The target is a DUF86 domain-containing protein from Gammaproteobacteria.

Target sequence: MLTLNLTRAVQLCVDTGAHLVTATLFPPPDTMGQTFDILMEAGIIHADLAGRMKKAVGFRNLAIHNGDAINWSIVYAIAQHHLTDFEDFAKAVVALL

Starting nanobody, numbered sequentially along the chain: QVQLQESGGGLVQPGGSLRLSCTASESSVRVFQMGWYRQISGKERELVARITMANGSTDYSDSVKGRFTITRDNTKNTVYLQMNSLKRGDTAVYYCNALVAYRGTLSAIWGQGTQVTVSS

The two are predicted to dock like this:
């Protein structure tokens, strides 16, 4: 359940970001990480937050792409280092309202 | 509704200069990016220049680099495009564009277009 909740948190941020990207004139992103690059380039989020969110996506991809086994050290790293990143992204989105 | 007020177009000889301006006219709007796209007759709109309002970062099409300069005045939600060394190929309708947040909605909005004609 911890792995599902962290992966879902990253996916919700990517989905929210992709929705915001549709309001811009940038072409749609090819990768999850590019979503945050577009938001940065459009001035919607600061470069530091974009970098942190791209790292969170990278960790999520590592945790999932190993097939049969969840890499628990990666899951633990996400929990230790990226929890505030999801909060900070949510705050940036709420500030648009 | 957020509206864009455009000015500054006209007729100019090759090698001449023009300055366009564009203002987002609502006091409660947040403006993230502004700039110009142009539509050359028979073609799709293309990016000319764009500026990020918070940090001044700019993006130019290759065809205008070194000749056009975009600047901003955040206190007026206004951008300016200085167009130097104009060529016949710069003849187009220039549309101001702004990425704005207004009443909880993020959207790209367009001006009505400004004709620029470069002809001898």
């Amino acid at each position: 359940m911890l792995t599902l909740n962290l992966t879902r948190a990253v996916q919700l941020c990517v989905d929210t970001g992709a929705h915001l990207v549709t309001a811009t004139l940038f072409p749609p992103p090819d990768t999850m990480g590019q979503t945050f690059d577009i938001l940065m380039e459009a001035g919607i989020i600061h470069a530091d937050l974009a970098g942190r969110m791209k790292k969170a996506v990278g960790f999520r991809n590592l945790a999932i792409h190993n097939g049969d086994a969840i890499n628990w050290s990666i899951v633990y790293a996400i929990a230790q280092h990226h929890l505030t990143d999801f909060e900070d992204f949510a705050k940036a989105v709420v500030a648009l309202l | 509704q957020v509206q864009l007020q455009e000015s500054g177009g006209g007729l100019v000889q090759p090698g001449g200069s023009l300055r366009l301006s564009c203002t987002a006219s609502e006091s409660s709007v947040r403006v993230f990016q502004m700039g110009w796209y142009r539509q050359i007759s028979g073609k799709e709109r293309e990016l000319v220049a764009r500026i990020t309002m918070a940090n001044g970062s700019t993006d130019y099409s290759d065809s205008v680099k070194g000749r056009f300069t975009i600047t901003r005045d955040n206190t007026k939600n206004t951008v300016y495009l200085q167009m130097n060394s104009l060529k016949r190929g710069d003849t187009a309708v220039y549309y101001c564009n702004a990425l704005v947040a207004y009443r909880g909605t993020l959207s790209a909005i367009w001006g009505q277009g400004t004709q620029v004609t470069v002809s001898s």

All structures and binding changes described here are computed by a prediction model rather than measured.

## Mutant 1: F32W and G104Q

In the nanobody's CDR1, Phe32 packs against target Ile44 and Leu96, while Gly104 in CDR3 only grazes target Leu96 and Leu97. With both mutations, predicted binding is greatly reduced, and the model finds no reliable pose. Either larger side chain may crowd this hydrophobic patch.

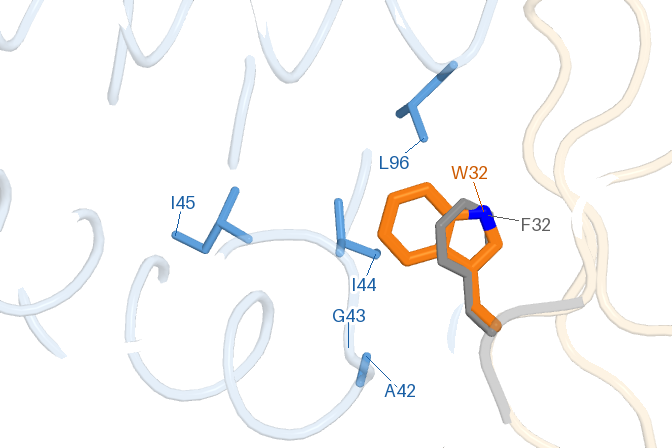
F32W overlaid on the reference pose near target Ile44 and Leu96, with the old side chain gray, the new one orange and target residues blue. Here and below, any dashes link polar atoms that lie close in one sampled model; the description keeps to bonds found in a majority of the models.

## Mutant 2: A101H

Ala101 in CDR3 makes marginal contact with target Leu96. Histidine here leaves predicted binding sharply reduced. The complex cannot be placed with confidence, so no contacts explain the loss.

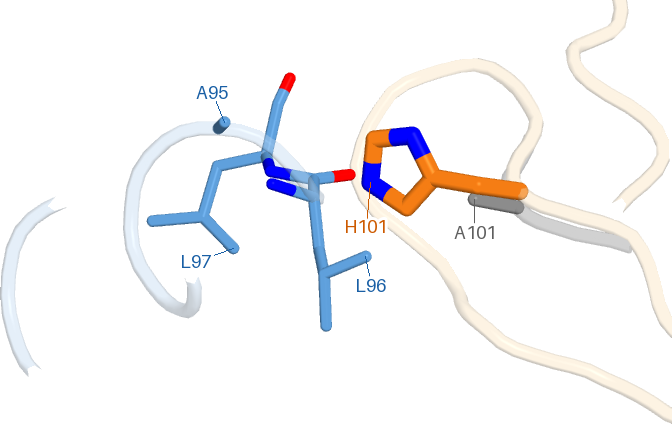
A101H overlaid on the reference pose, with target Ala95, Leu96 and Leu97.

## Mutant 3: T52S

Thr52 in CDR2 hydrogen-bonds to the backbone of target Glu41. Predicted binding is reduced with serine, and the pose becomes uncertain. Serine keeps the hydroxyl, so the missing methyl group may have helped orient it or support the loop.

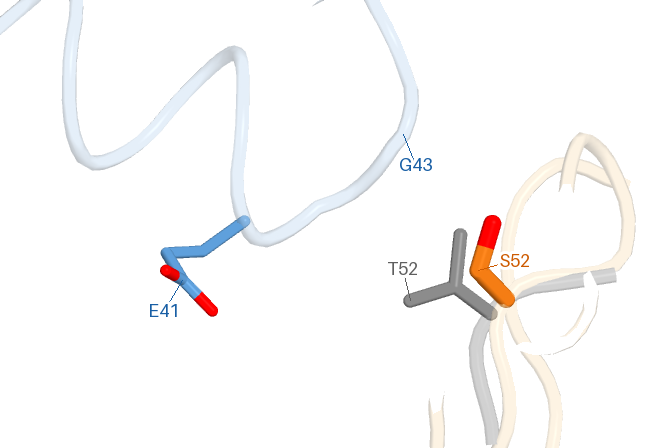
T52S beside target Glu41 and Gly43.

## Mutant 4: F32L and A101P

Binder Phe32 rests on target Ile44 and Leu96, and binder Ala101 lies at the edge of Leu96. The pair gives much reduced predicted binding, with no dependable pose. Proline may distort CDR3, although its effect is not separated from that of the smaller leucine.

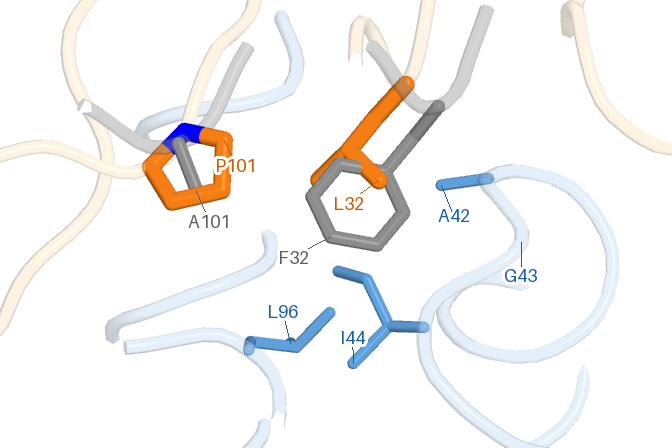
F32L and A101P with target Ala42, Gly43, Ile44 and Leu96.

## Mutant 5: N97L and L106R

Within CDR3, Asn97 brushes target Leu25, and Leu106 packs against Leu20 and Ala23 on a target helix. Predicted binding is strongly reduced, and no clear binding mode emerges. A charged arginine is probably ill suited to this nonpolar surface, but N97L may also contribute.

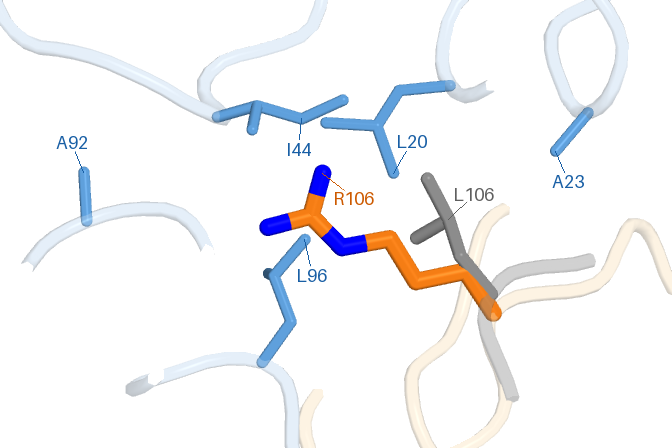
L106R overlaid on the reference pose, with target Leu20, Ala23, Ile44 and Leu96.

## Mutant 6: R50W and S107W

Arg50 in CDR2 lies against target Phe26, and Ser107 in CDR3 lightly touches target Ala23. Two tryptophans leave predicted binding greatly reduced and the pose unresolved. Added bulk or the loss of a possible cation–π interaction with Phe26 could be responsible.

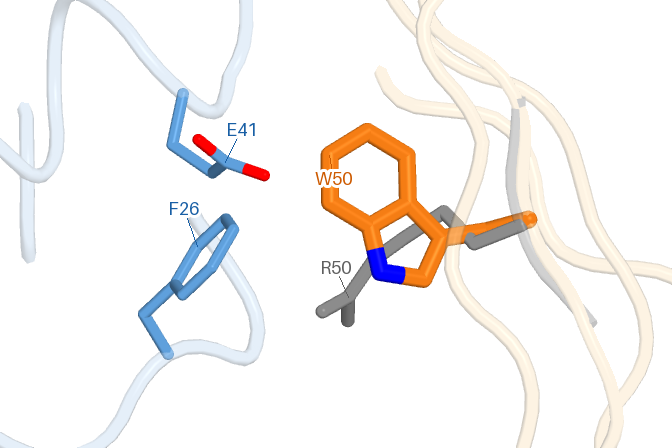
R50W overlaid on the reference pose, with target Phe26 and Glu41.

## Mutant 7: F32L and Q33N

In CDR1, Phe32 contacts target Ile44 and Leu96, while Gln33 hydrogen-bonds to the backbone of target Glu41 and packs against Ala42. Predicted binding is essentially unchanged, and the starting design remains the reference. Binder Leu32 keeps both contacts and adds target Gly43, and the shorter Asn33 bonds to the target's Ala42 backbone instead. Each replacement appears to preserve its predecessor's role, which points toward proline as the difficulty in mutant 4.

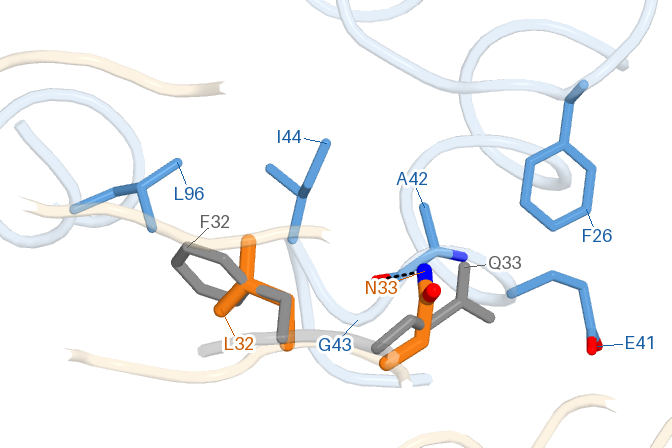
F32L and Q33N with target Glu41, Ala42, Gly43, Ile44 and Leu96.

## Mutant 8: A108T

Ala108 in CDR3 forms a backbone-to-backbone hydrogen bond with target Ala23 and packs against target Leu25. Threonine improves predicted binding, and this mutant becomes the reference. Thr108 retains both interactions and adds a side-chain hydrogen bond to the Ala23 backbone, while binder Leu99 also gains contact with Ala23. The small hydroxyl-bearing residue probably secures CDR3 at the end of the target helix.

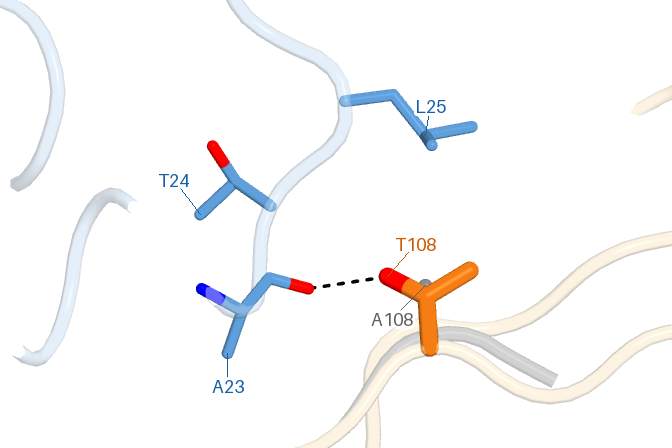
A108T beside target Ala23, Thr24 and Leu25.

## Mutant 9: R30K and A101D

Arg30 in CDR1 skims target Ala95 and Leu96, and Ala101 in CDR3 skims Leu96. Predicted binding is markedly reduced, without a trustworthy pose. Placing aspartate's charge beside a leucine may be costly, though the lysine cannot be ruled out.

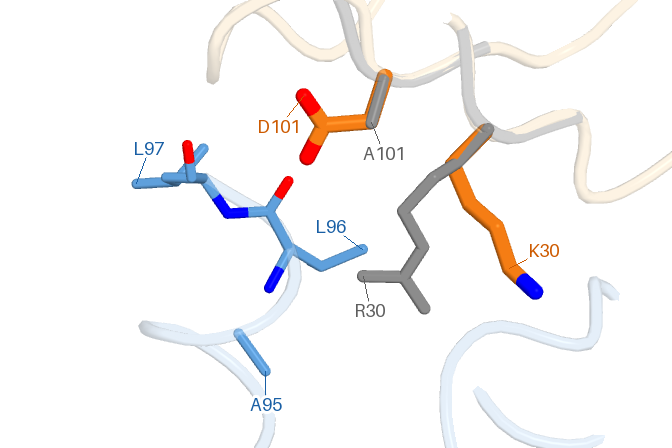
A101D and R30K overlaid on the reference pose, with target Ala95, Leu96 and Leu97.

## Mutant 10: S57T and A101H

Ser57 in CDR2 has no consistent target contact, and binder Ala101 only just reaches target Leu96. Predicted binding is improved, and both mutations join the reference. Thr57 makes no steady contact either, but His101 packs against Leu96 and hydrogen-bonds to the backbone of target Ala95. Binder Thr52 loses its bond to target Glu41. Given mutant 2, any benefit from histidine seems to depend on Thr108, Thr57 or both.

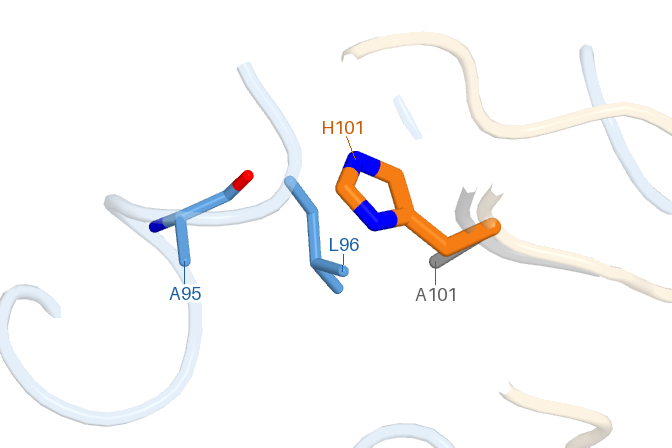
A101H beside target Ala95 and Leu96.

## Mutant 11: F32L and H101F

Binder Phe32 sits on target Ile44 and Leu96, while binder His101 bonds to the target's Ala95 backbone and contacts Leu96. Here predicted binding is greatly reduced. Phe101 packs against target Leu96 and Leu97 but cannot form the hydrogen bond, which binder Arg30 now makes to Ala95. Binder Leu32 and Leu99 both lose target Ile44. Since F32L is tolerated in mutant 7, removing histidine may be the larger cost, although neither mutation is isolated.

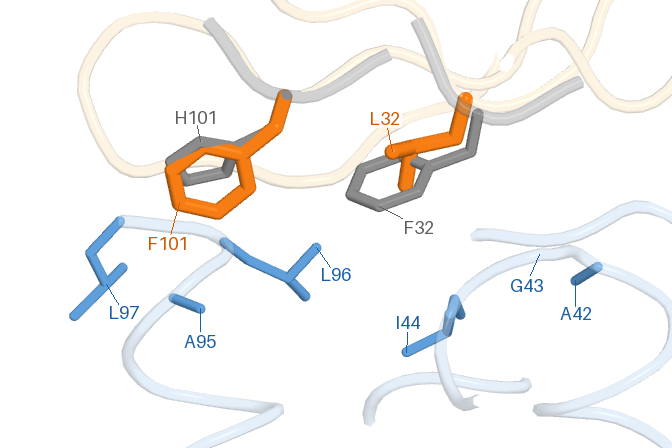
F32L and H101F with target Ile44, Ala95, Leu96 and Leu97.

## Mutant 12: L99M

Leu99 in CDR3 nestles against target Ala23, Thr24 and Ile44. Methionine leaves predicted binding severely reduced, and the pose is no longer reliable. Both residues are hydrophobic, so this site likely favors leucine's compact, branched shape over a longer, flexible chain.

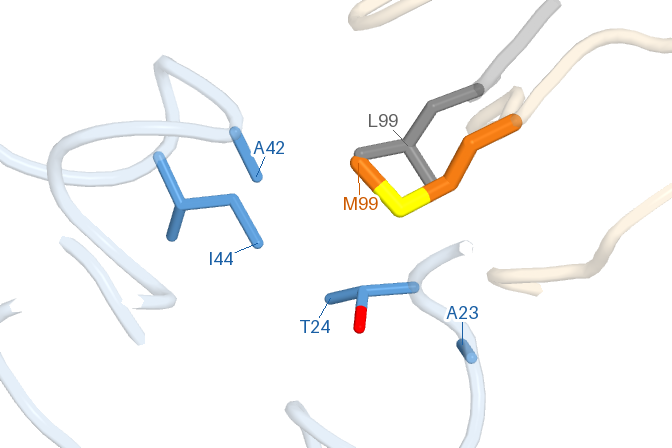
L99M among target Ala23, Thr24, Ala42 and Ile44.

## Mutant 13: R30Y

Binder Arg30 has only slight contact with target Leu96. Predicted binding is much reduced with tyrosine, and the model settles on no pose. That slight contact does not explain the result, but the lysine-bearing mutant 9 also fares poorly, suggesting a role specific to arginine.

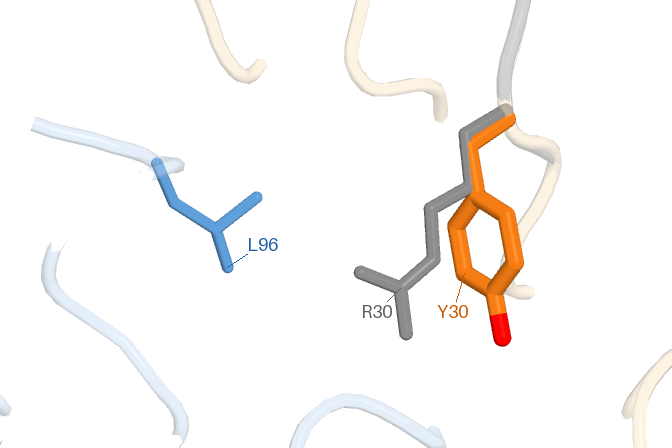
R30Y overlaid on the reference pose, with target Leu96.

## Mutant 14: T108A

Binder Thr108 bonds to the target's Ala23 backbone through both its main chain and its side chain, and packs against Leu25. Restoring alanine greatly reduces predicted binding. The main-chain bond and Leu25 contact survive, but the side-chain bond disappears. This supports the hydroxyl's importance and suggests that His101 relies on a well-anchored CDR3.

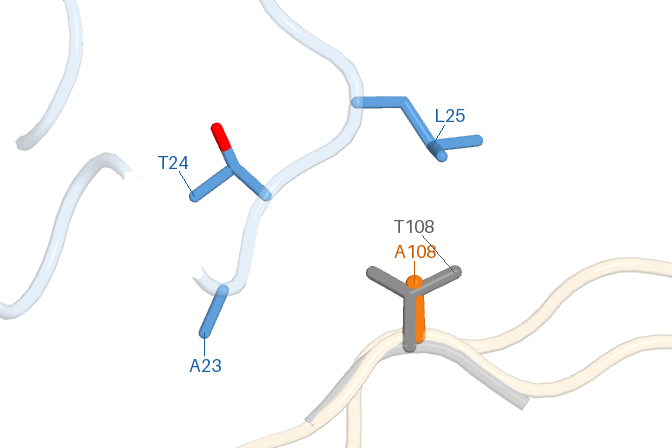
T108A beside target Ala23, Thr24 and Leu25.

## Mutant 15: Q33N and N55W

Binder Gln33 bonds to the target's Glu41 backbone and touches Ala42, whereas Asn55 in CDR2 has no lasting target contact. Together the mutations improve predicted binding, giving a new reference. Asn33 packs against Ala42 and bonds to its backbone. Trp55 spreads across target Gly43, Ile45 and His46, and binder Phe32 and Thr52 also gain contact with Gly43. The large ring's coverage of this loop plausibly drives the gain, though it is not tested alone.

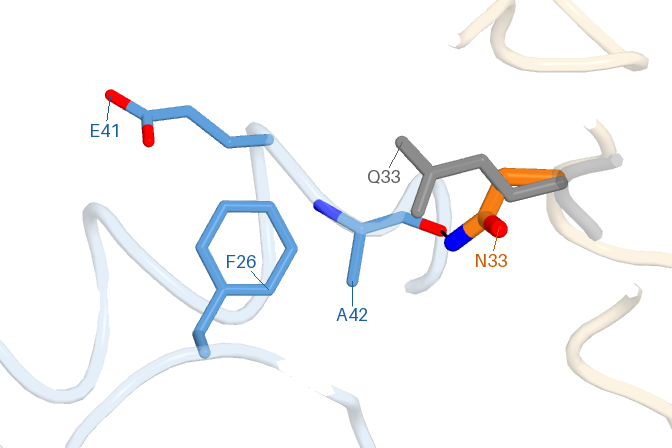
Q33N with target Phe26, Glu41 and Ala42.

## Mutant 16: N33R and H101G

Binder Asn33 and His101 bond to the backbones of target Ala42 and Ala95, and pack against Ala42 and Leu96, respectively. Predicted binding is drastically reduced, with no credible pose. Arginine may be too long for its site, and glycine removes the histidine's interactions while probably loosening CDR3.

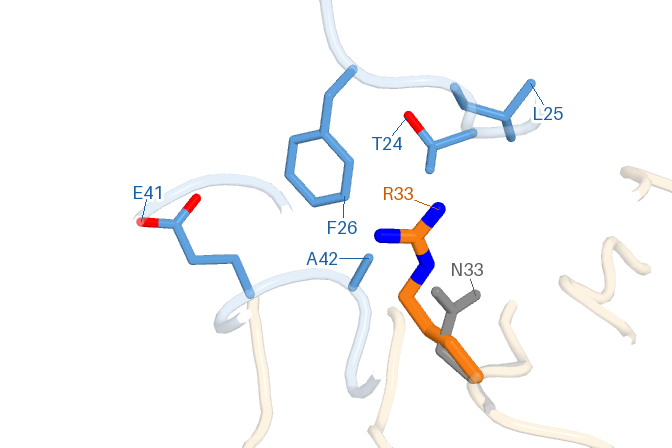
N33R overlaid on the reference pose, with target Leu25, Phe26, Glu41 and Ala42.

## Mutant 17: S107T

Binder Ser107 makes glancing contact with target Ala23. Threonine leaves predicted binding about the same, and the reference is retained. Thr107 is similarly peripheral, so its extra methyl group apparently adds little.

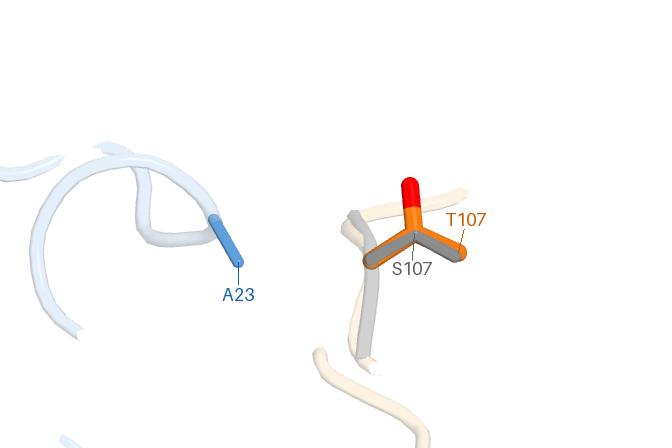
S107T beside target Ala23.

## Final design and target preferences

The best design is mutant 15, which carries Q33N, N55W, S57T, A101H and A108T. Its interface is modelled with confidence, and predicted binding is greatly improved over the start.

Final sequence: QVQLQESGGGLVQPGGSLRLSCTASESSVRVFNMGWYRQISGKERELVARITMAWGTTDYSDSVKGRFTITRDNTKNTVYLQMNSLKRGDTAVYYCNALVHYRGTLSTIWGQGTQVTVSS

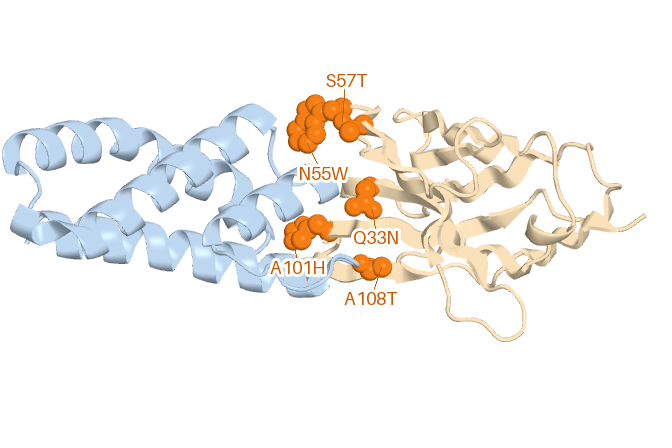
The whole final complex, with the target pale blue, the binder pale orange and side chains that differ from the start as orange spheres.

The predictions favor close hydrophobic packing around target Leu20, Ala23, Leu25, Ile44 and Leu96. On the binder, this means branched leucines at 99 and 106 and phenylalanine at 32, where leucine is tolerated in one context. Framework Tyr37 and Trp110, never varied, cover target Leu25, and binder Arg50 rests on target Phe26. A large aromatic at binder position 55 appears to suit the target loop from Gly43 to His46.

The favored polar residues reach the target's backbone: binder Thr108 to Ala23, Asn33 to Ala42 and His101 to Ala95. Thr108 has the clearest support, and His101 is favored only alongside Thr108 and Thr57.

The predictions argue against replacing binder Leu99 with methionine, Arg30 with tyrosine or Thr52 with serine. Less certainly, because these come from paired mutations, they disfavor arginine at binder positions 33 and 106, tryptophan at 32, 50 and 107, and proline, aspartate, phenylalanine or glycine at 101.